The surface covered by this nanobody is a pair of helices and an adjoining loop on 5-carboxymethyl-2-hydroxymuconate isomerase from Pseudomonas. It is rich in alanine and mostly nonpolar, with a few charged residues.

Target sequence: MPHCLIDCPQTLARRVGEQTLLAAVHDALDAFGLFKAGDIKVRLNTFEHYRCGAGADDFVHVVLSVLSGRSAEQRRRLASATVAALVALLPDVESLSMEVVEMPRETFVNRRQYLQKAGLSA

Starting nanobody: QLQLVESGGGLVQAGGSLRLSCTASGSTLYMGWFRQGPGKEREFVAVIMLDINALYYVDSVKGRFTISRDNAKNTLYLQMNSLKSEDTAVYYCAAVDEHNPGKVYWGKGTRVTVSS

The two are predicted to dock like this:
Amino acid sequence: MPHCLIDCPQTLARRVGEQTLLAAVHDALDAFGLFKAGDIKVRLNTFEHYRCGAGADDFVHVVLSVLSGRSAEQRRRLASATVAALVALLPDVESLSMEVVEMPRETFVNRRQYLQKAGLSA
Amino acid sequence: QLQLVESGGGLVQAGGSLRLSCTASGSTLYMGWFRQGPGKEREFVAVIMLDINALYYVDSVKGRFTISRDNAKNTLYLQMNSLKSEDTAVYYCAAVDEHNPGKVYWGKGTRVTVSS
């Protein structure tokens, strides 16, 4: 159910390895123990064209979307664990950041919820 | 004030092997190897993420390099096999302090030269 998007320059992703970057972020989140095995979905979005700093400084920004109900402390600890993993891979990159955003439960629907409510409403 | 001391660099012929060592003066959360070739930016080579017991390698060294650690000695190793001329670089040990994960500490580097 958690959805994670990694944004970074294409050249940075190639230099580290796209699958290495995906795995490190996924594993940092998974090790936290808040999510069921296999629930974390991580994807990588790379940019060939961007402006950062004086021109083309590297960056990585991560957004994790989770259903509401986790405390601010839990969300901050998830973000801290992920940034620490990024620092380990990219110690020369200053612009490393992550945020954890909440999806309101009342506006979230997945396949299971849809099928249950459709059956009850019919 | 975490200190890192590397050793084991040198001159080796292509296809040869070297073992690099890095000793840390205190507890670390992550330790890894990075390298800077002539005229290039410093690049990721391999890292151990000790809190989750995970190992990561850059694609170009997978199957040839092995990162490992002796926890009792606070020592990180890089076993480099099947060395290629493009592996020529200064190799740096880096670590993240367990109590301040925003700080990265670097060793002085050890030079590896691979000749044909």

Numbering is sequential along each chain, with no antibody scheme. At the start, the binder's Y56 lay across T20, A23 and A24 on one target helix and hydrogen-bonded to its D27, while the binder's Y30 covered A84 and A88 on the other. Binder F44 reached both helices, and binder F34, V104 and W106 met P91 in the target's loop. All structures and binding effects here are computed predictions and may be mistaken.

L29→R + Y30→D + I52→V + Y56→R was a large predicted loss for binding against the starting nanobody, the initial running best. Both tyrosines gave way to charged side chains, which are costly to bury against alanines. That may be why the design had no reliable placement on the target.

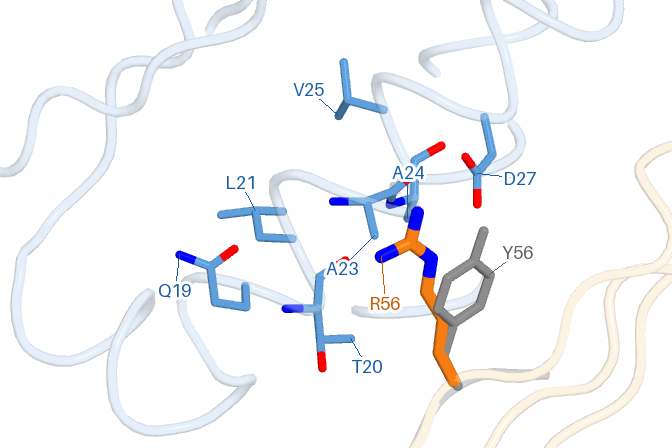
Y56→R overlaid on the earlier pose near target T20, A23, A24 and D27, with the old side chain gray, the new one orange and target residues blue. Throughout, dashed lines are the polar contacts of just the one model drawn; the text follows the consensus of the predictions, so the two can differ.

I52→E left the nanobody a much weaker binder in the prediction. The isoleucine had rested against target D27 and A31, and with glutamate no dependable complex emerged. Repulsion from the negatively charged aspartate is a likely contributor, along with lost nonpolar contact.

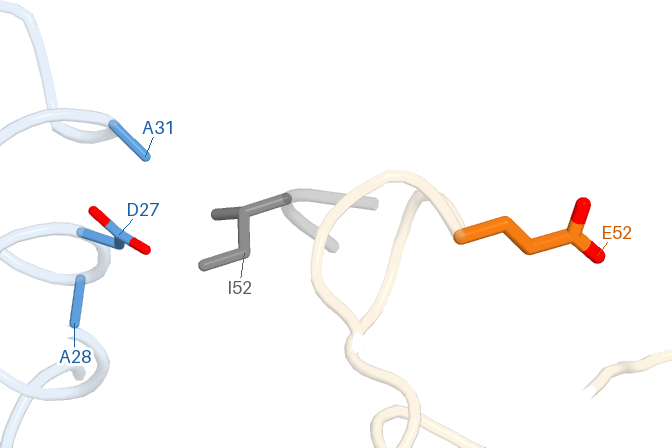
I52→E overlaid on the earlier pose, beside target D27, A28 and A31.

With L29→Y + Y30→W + Y56→N + V96→L, modelled binding was greatly diminished, and the binder's position became uncertain. Asparagine can form hydrogen bonds, but it lacks the reach and broad ring with which binder Y56 covered its helix. The other three substitutions all added bulk and could share the blame.

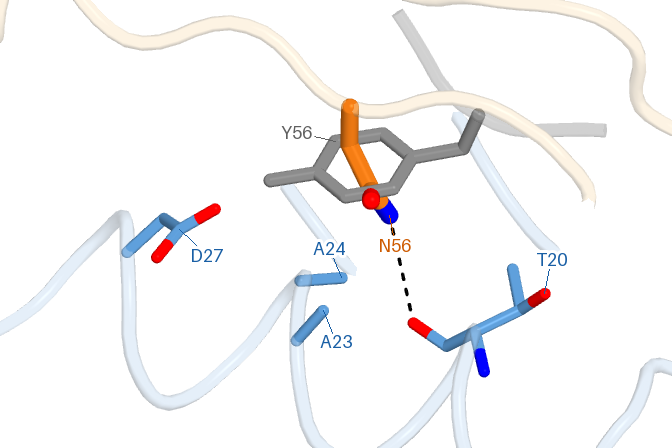
Y56→N with target T20, A23, A24 and D27.

L29→F + Y30→R + Y56→I + V104→I was expected to weaken the complex severely. Isoleucine could not keep the tyrosine's hydrogen bond to target D27, and arginine brought a charge to the position facing target A84 and A88. Without a trustworthy structure, both explanations remain inferences.

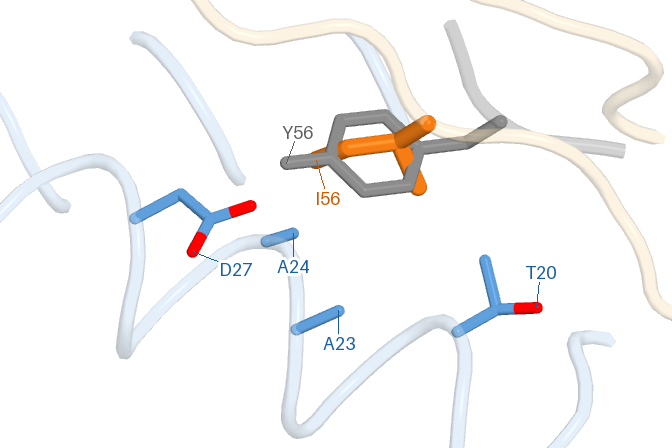
Y56→I facing target T20, A23, A24 and D27.

Y30→N + V47→L + Y56→P + P101→S was a computed loss for binding. The binder's new L47 made fuller contact with target A88 and L89, but its N30 only grazed target A88, and its P56 only brushed target T20. Small gains elsewhere apparently could not repay the loss of two rings, a hydrogen bond and some packing by binder F34 and F44.

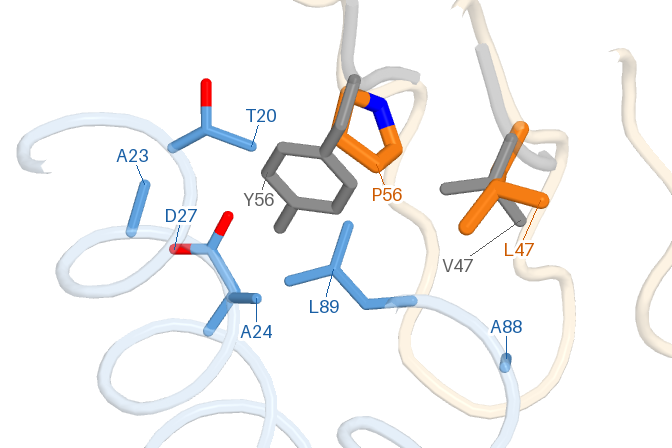
Y56→P + V47→L with target T20, A23, A24, D27, A88 and L89.

L29→W + Y30→W + Y56→L + V104→M made for a far weaker predicted binder, with no settled position on the target. Every new side chain was hydrophobic, so greasiness alone seems insufficient here. Leucine, for one, offered neither the flat face of binder Y56 nor its hydroxyl for target D27.

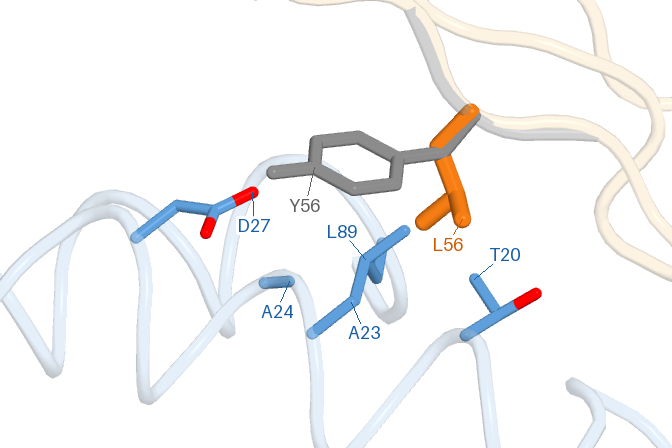
Y56→L overlaid on the earlier pose, near target T20, A24, D27 and L89.

When P101→L was examined alone, predicted binding was essentially unaffected. Neither proline nor leucine kept a steady hold on the target, which fits the neutral result. The substitution was not kept, and the starting nanobody remained the running best.

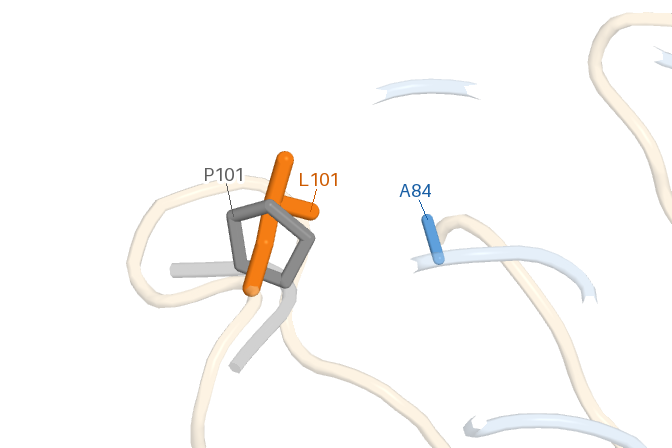
P101→L near target A84.

L29→T + V47→Y + I52→V + Y56→Q was expected to destabilize the complex badly, and no clear binding arrangement emerged. Binder V47 had lightly touched target A88 and L89, where a tyrosine may have been too bulky. Losing the binder's Y56 ring is an equally plausible cause.

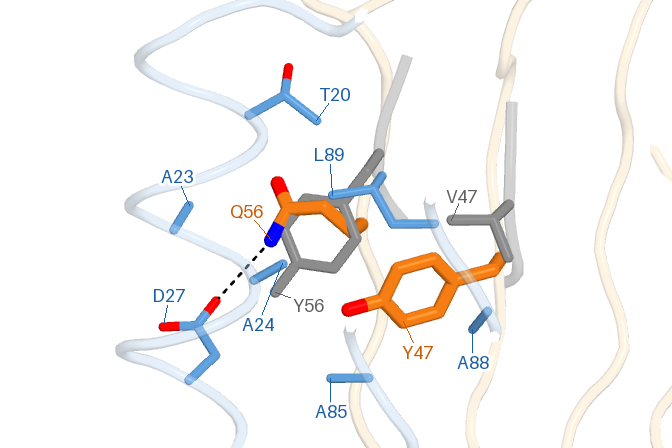
Y56→Q + V47→Y with target T20, A24, D27, A88 and L89.

Y30→V + Y56→T + V96→L + V104→P was a heavy loss for modelled binding. Short, branched side chains replaced both tyrosines and probably could not span the same stretches of helix. The design could not be placed reliably, so its new contacts are unknown.

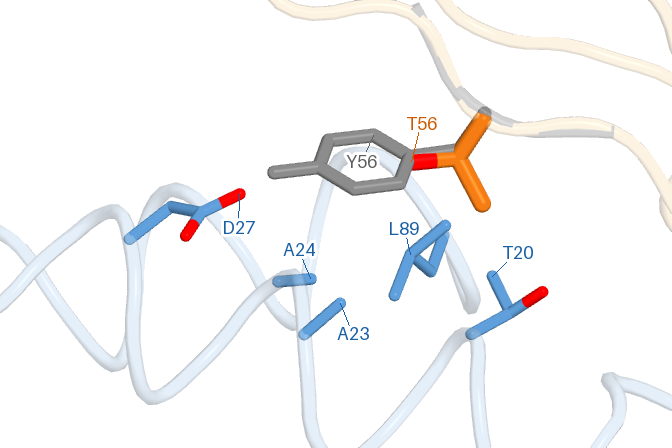
Y56→T overlaid on the earlier pose, by target T20, A23, A24 and D27.

Y30→I + Y56→A + V96→T + V104→M left a much poorer predicted binder, again without a dependable pose. Alanine kept almost nothing of the side chain that had reached target D27, and isoleucine removed the ring over target A84 and A88. Either could have contributed.

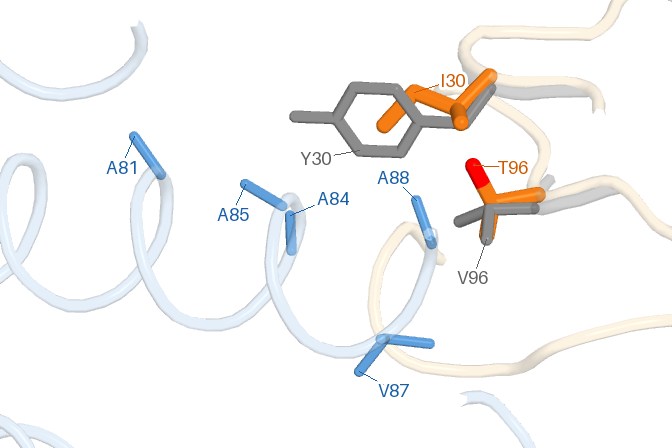
Y30→I + V96→T overlaid on the earlier pose, near target A84, A85, V87 and A88.

Next came L29→M + I52→F + P101→L + V104→L, and computed binding fell sharply. Both tyrosines were intact, yet the binder's placement became uncertain. Larger side chains may have crowded target D27 and A31, where binder I52 had been, or target P91, beside binder V104.

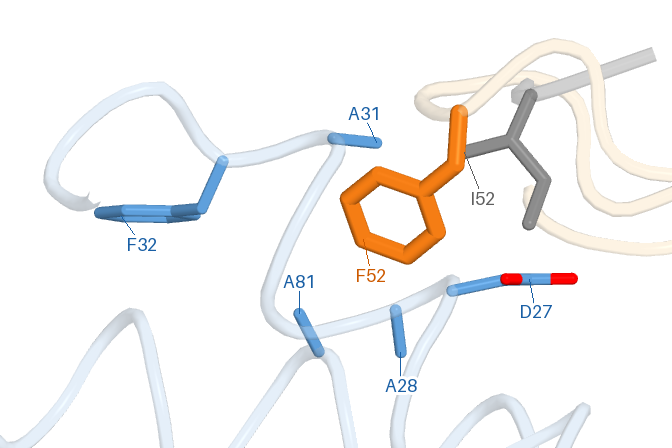
I52→F among target D27, A28, A31, F32 and A81.

L29→R + Y30→N + Y56→K + P101→N was expected to weaken the complex. The binder adopted a different pose, with its K56 now against target P91 and D92 and salt-bridged to target E94. Its N30 hydrogen-bonded to the backbone of target A88 and L89. These polar contacts apparently did not make up for the original fit.

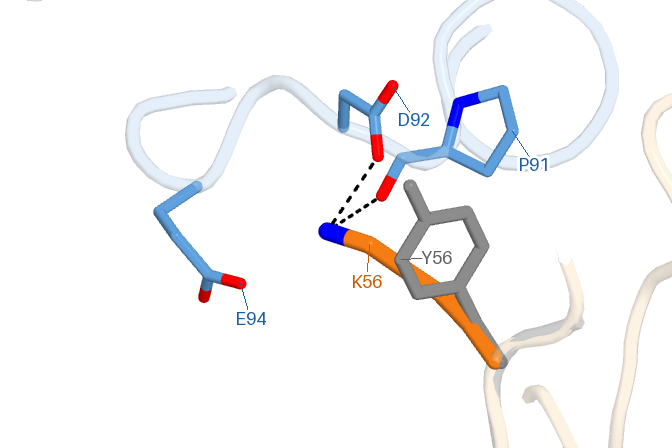
Y56→K near target P91, D92 and E94, with the old binder overlaid on the new pose.

Y30→L + I52→F + Y56→I + V96→L was a major predicted loss, with no convincing bound structure. The replacements were all nonpolar, but they removed both tyrosine rings and the hydroxyl that bonded to target D27. Shape and hydrogen bonding seem to matter even on this alanine-rich surface.

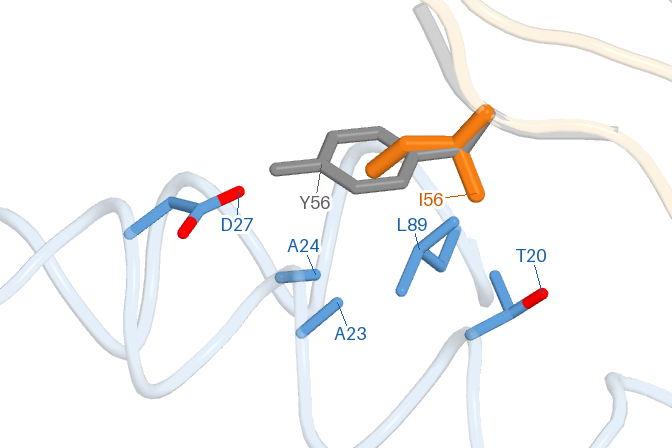
Y56→I overlaid on the earlier pose, beside target T20, A24, D27 and L89.

L29→E + M49→D + Y56→N + V96→Y left the nanobody far weaker in modelled binding, its position unresolved. Binder M49 had leaned on target A85 and L89, which offer nothing to offset an aspartate's charge. That possible cost cannot be separated from the others, including the loss of binder Y56.

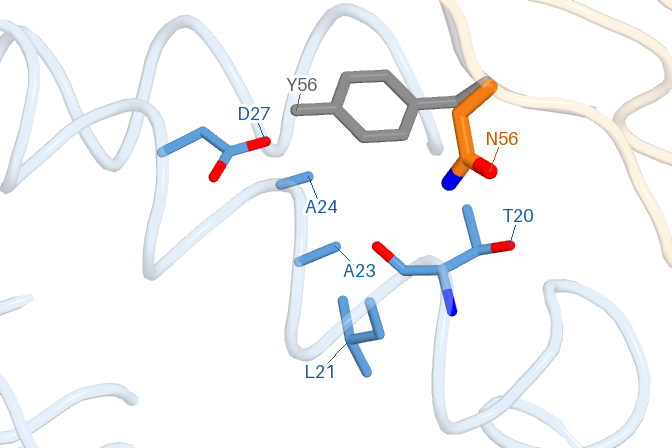
Y56→N overlaid on the earlier pose, with target T20, L21, A23, A24 and D27.

With V104→W alone, predicted binding was greatly diminished. Valine had sat against target P91, whereas the tryptophan design found no reliable placement. The simplest reading is that there was too little room for the large ring.

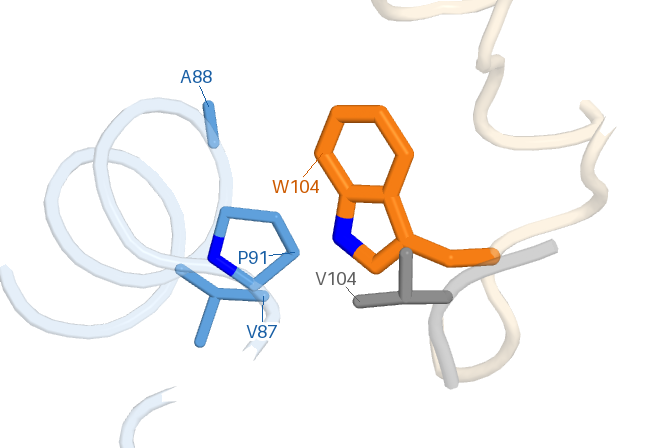
V104→W near target V87, A88 and P91.

V104→A was expected to strengthen the complex greatly, and it became the running best. Alanine only skimmed target V87 and P91, but binder V96 now settled against target V87 and A88, and binder P101 reached target A84. Trimming one side chain probably let its neighbours sit closer. Meanwhile, binder E41 lost both its salt bridge to target R15 and its unfavourable proximity to target D58.

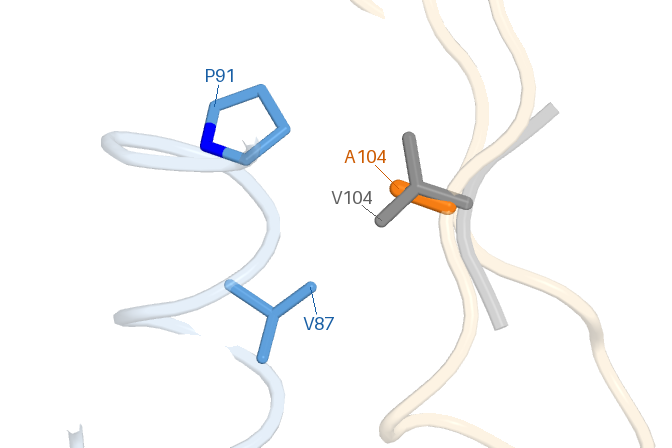
V104→A beside target V87 and P91.

L29→E + M49→L + I52→L + Y56→R, added to the new running best, was a steep computed loss, and the binding geometry became uncertain. It altered the side chains touching target A85 and A31 and put a flexible, charged arginine in place of binder Y56. Arginine could in principle pair with target D27, but it would poorly mimic the ring against the helix.

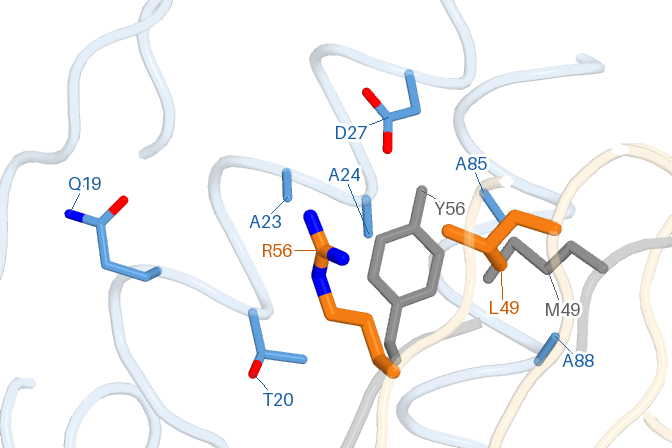
Y56→R + M49→L with target T20, A23, A24, D27, A85 and A88.

E98→P left a far weaker predicted binder than the running best. Neither residue made steady contact with the target, though binder V96 lost its packing against target A88. Proline restricts the backbone and may have reshaped this binder loop, but the contacts alone do not explain so large a drop.

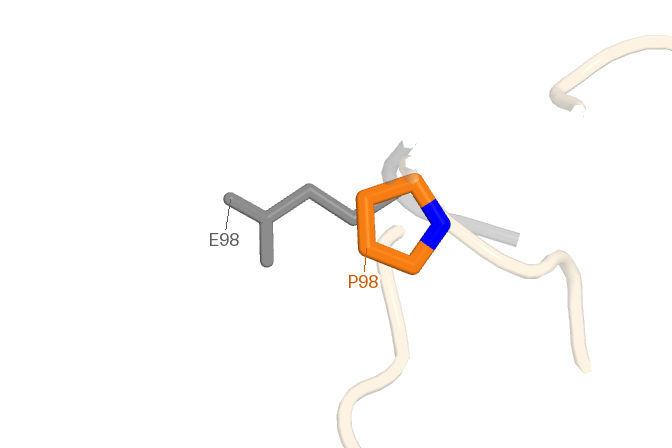
E98→P, with no target residue near enough to be drawn.

With M31→Q + L50→V + A54→K + P101→L, predicted binding was enhanced, and all four were kept alongside V104→A. Binder K54 lay against the oppositely charged target D27, though without a salt bridge, and binder L101 reached target S80 as well as A84. Binder E41 regained its salt bridge to target R15, while binder V47, M49 and I52 each gave up some contact.

The binder's Q31 and V50 had no steady target contact, and no single substitution can take the credit. P101→L had been neutral in the starting nanobody, so any benefit from it presumably depended on the other changes.

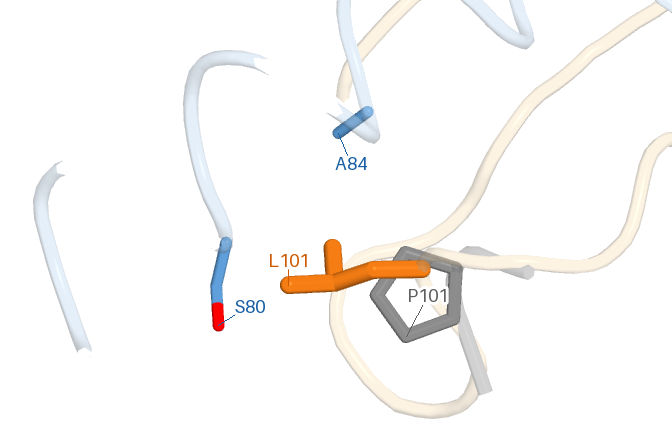
P101→L beside target S80 and A84.

That design was the best overall, carrying M31→Q + L50→V + A54→K + P101→L + V104→A. It had a confidently modelled interface and was predicted to bind far better than the start.

Final nanobody: QLQLVESGGGLVQAGGSLRLSCTASGSTLYQGWFRQGPGKEREFVAVIMVDINKLYYVDSVKGRFTISRDNAKNTLYLQMNSLKSEDTAVYYCAAVDEHNLGKAYWGKGTRVTVSS

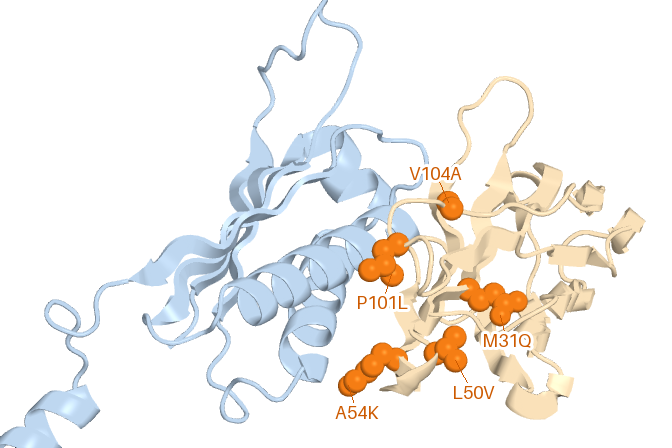
The whole final complex, with the target pale blue, the binder pale orange and the side chains that differ from the start as orange spheres.

For this target, the predictions favor aromatic side chains laid over the helices: binder Y56 across target T20, A23 and A24 with a hydrogen bond to D27, and binder Y30 across target A84, A85 and A88. Every design that replaced either fared worse, although neither was replaced alone. Binder F34, F44 and W106, never varied, cover target V16, T20, L89 and P91 between them, while binder E41 and R42 form salt bridges with target R15 and D92, respectively.

Around that core, the clearest preference is for a small side chain at binder position 104, where alanine appears to let the binder's V96 meet the helix. Isoleucine suits binder position 52, and lysine at 54 and leucine at 101 are supported as part of a group. The predictions argue against bulk at binder position 104, an acid at 52 and proline at 98, and against trading the tyrosines for other side chains simply because those are hydrophobic.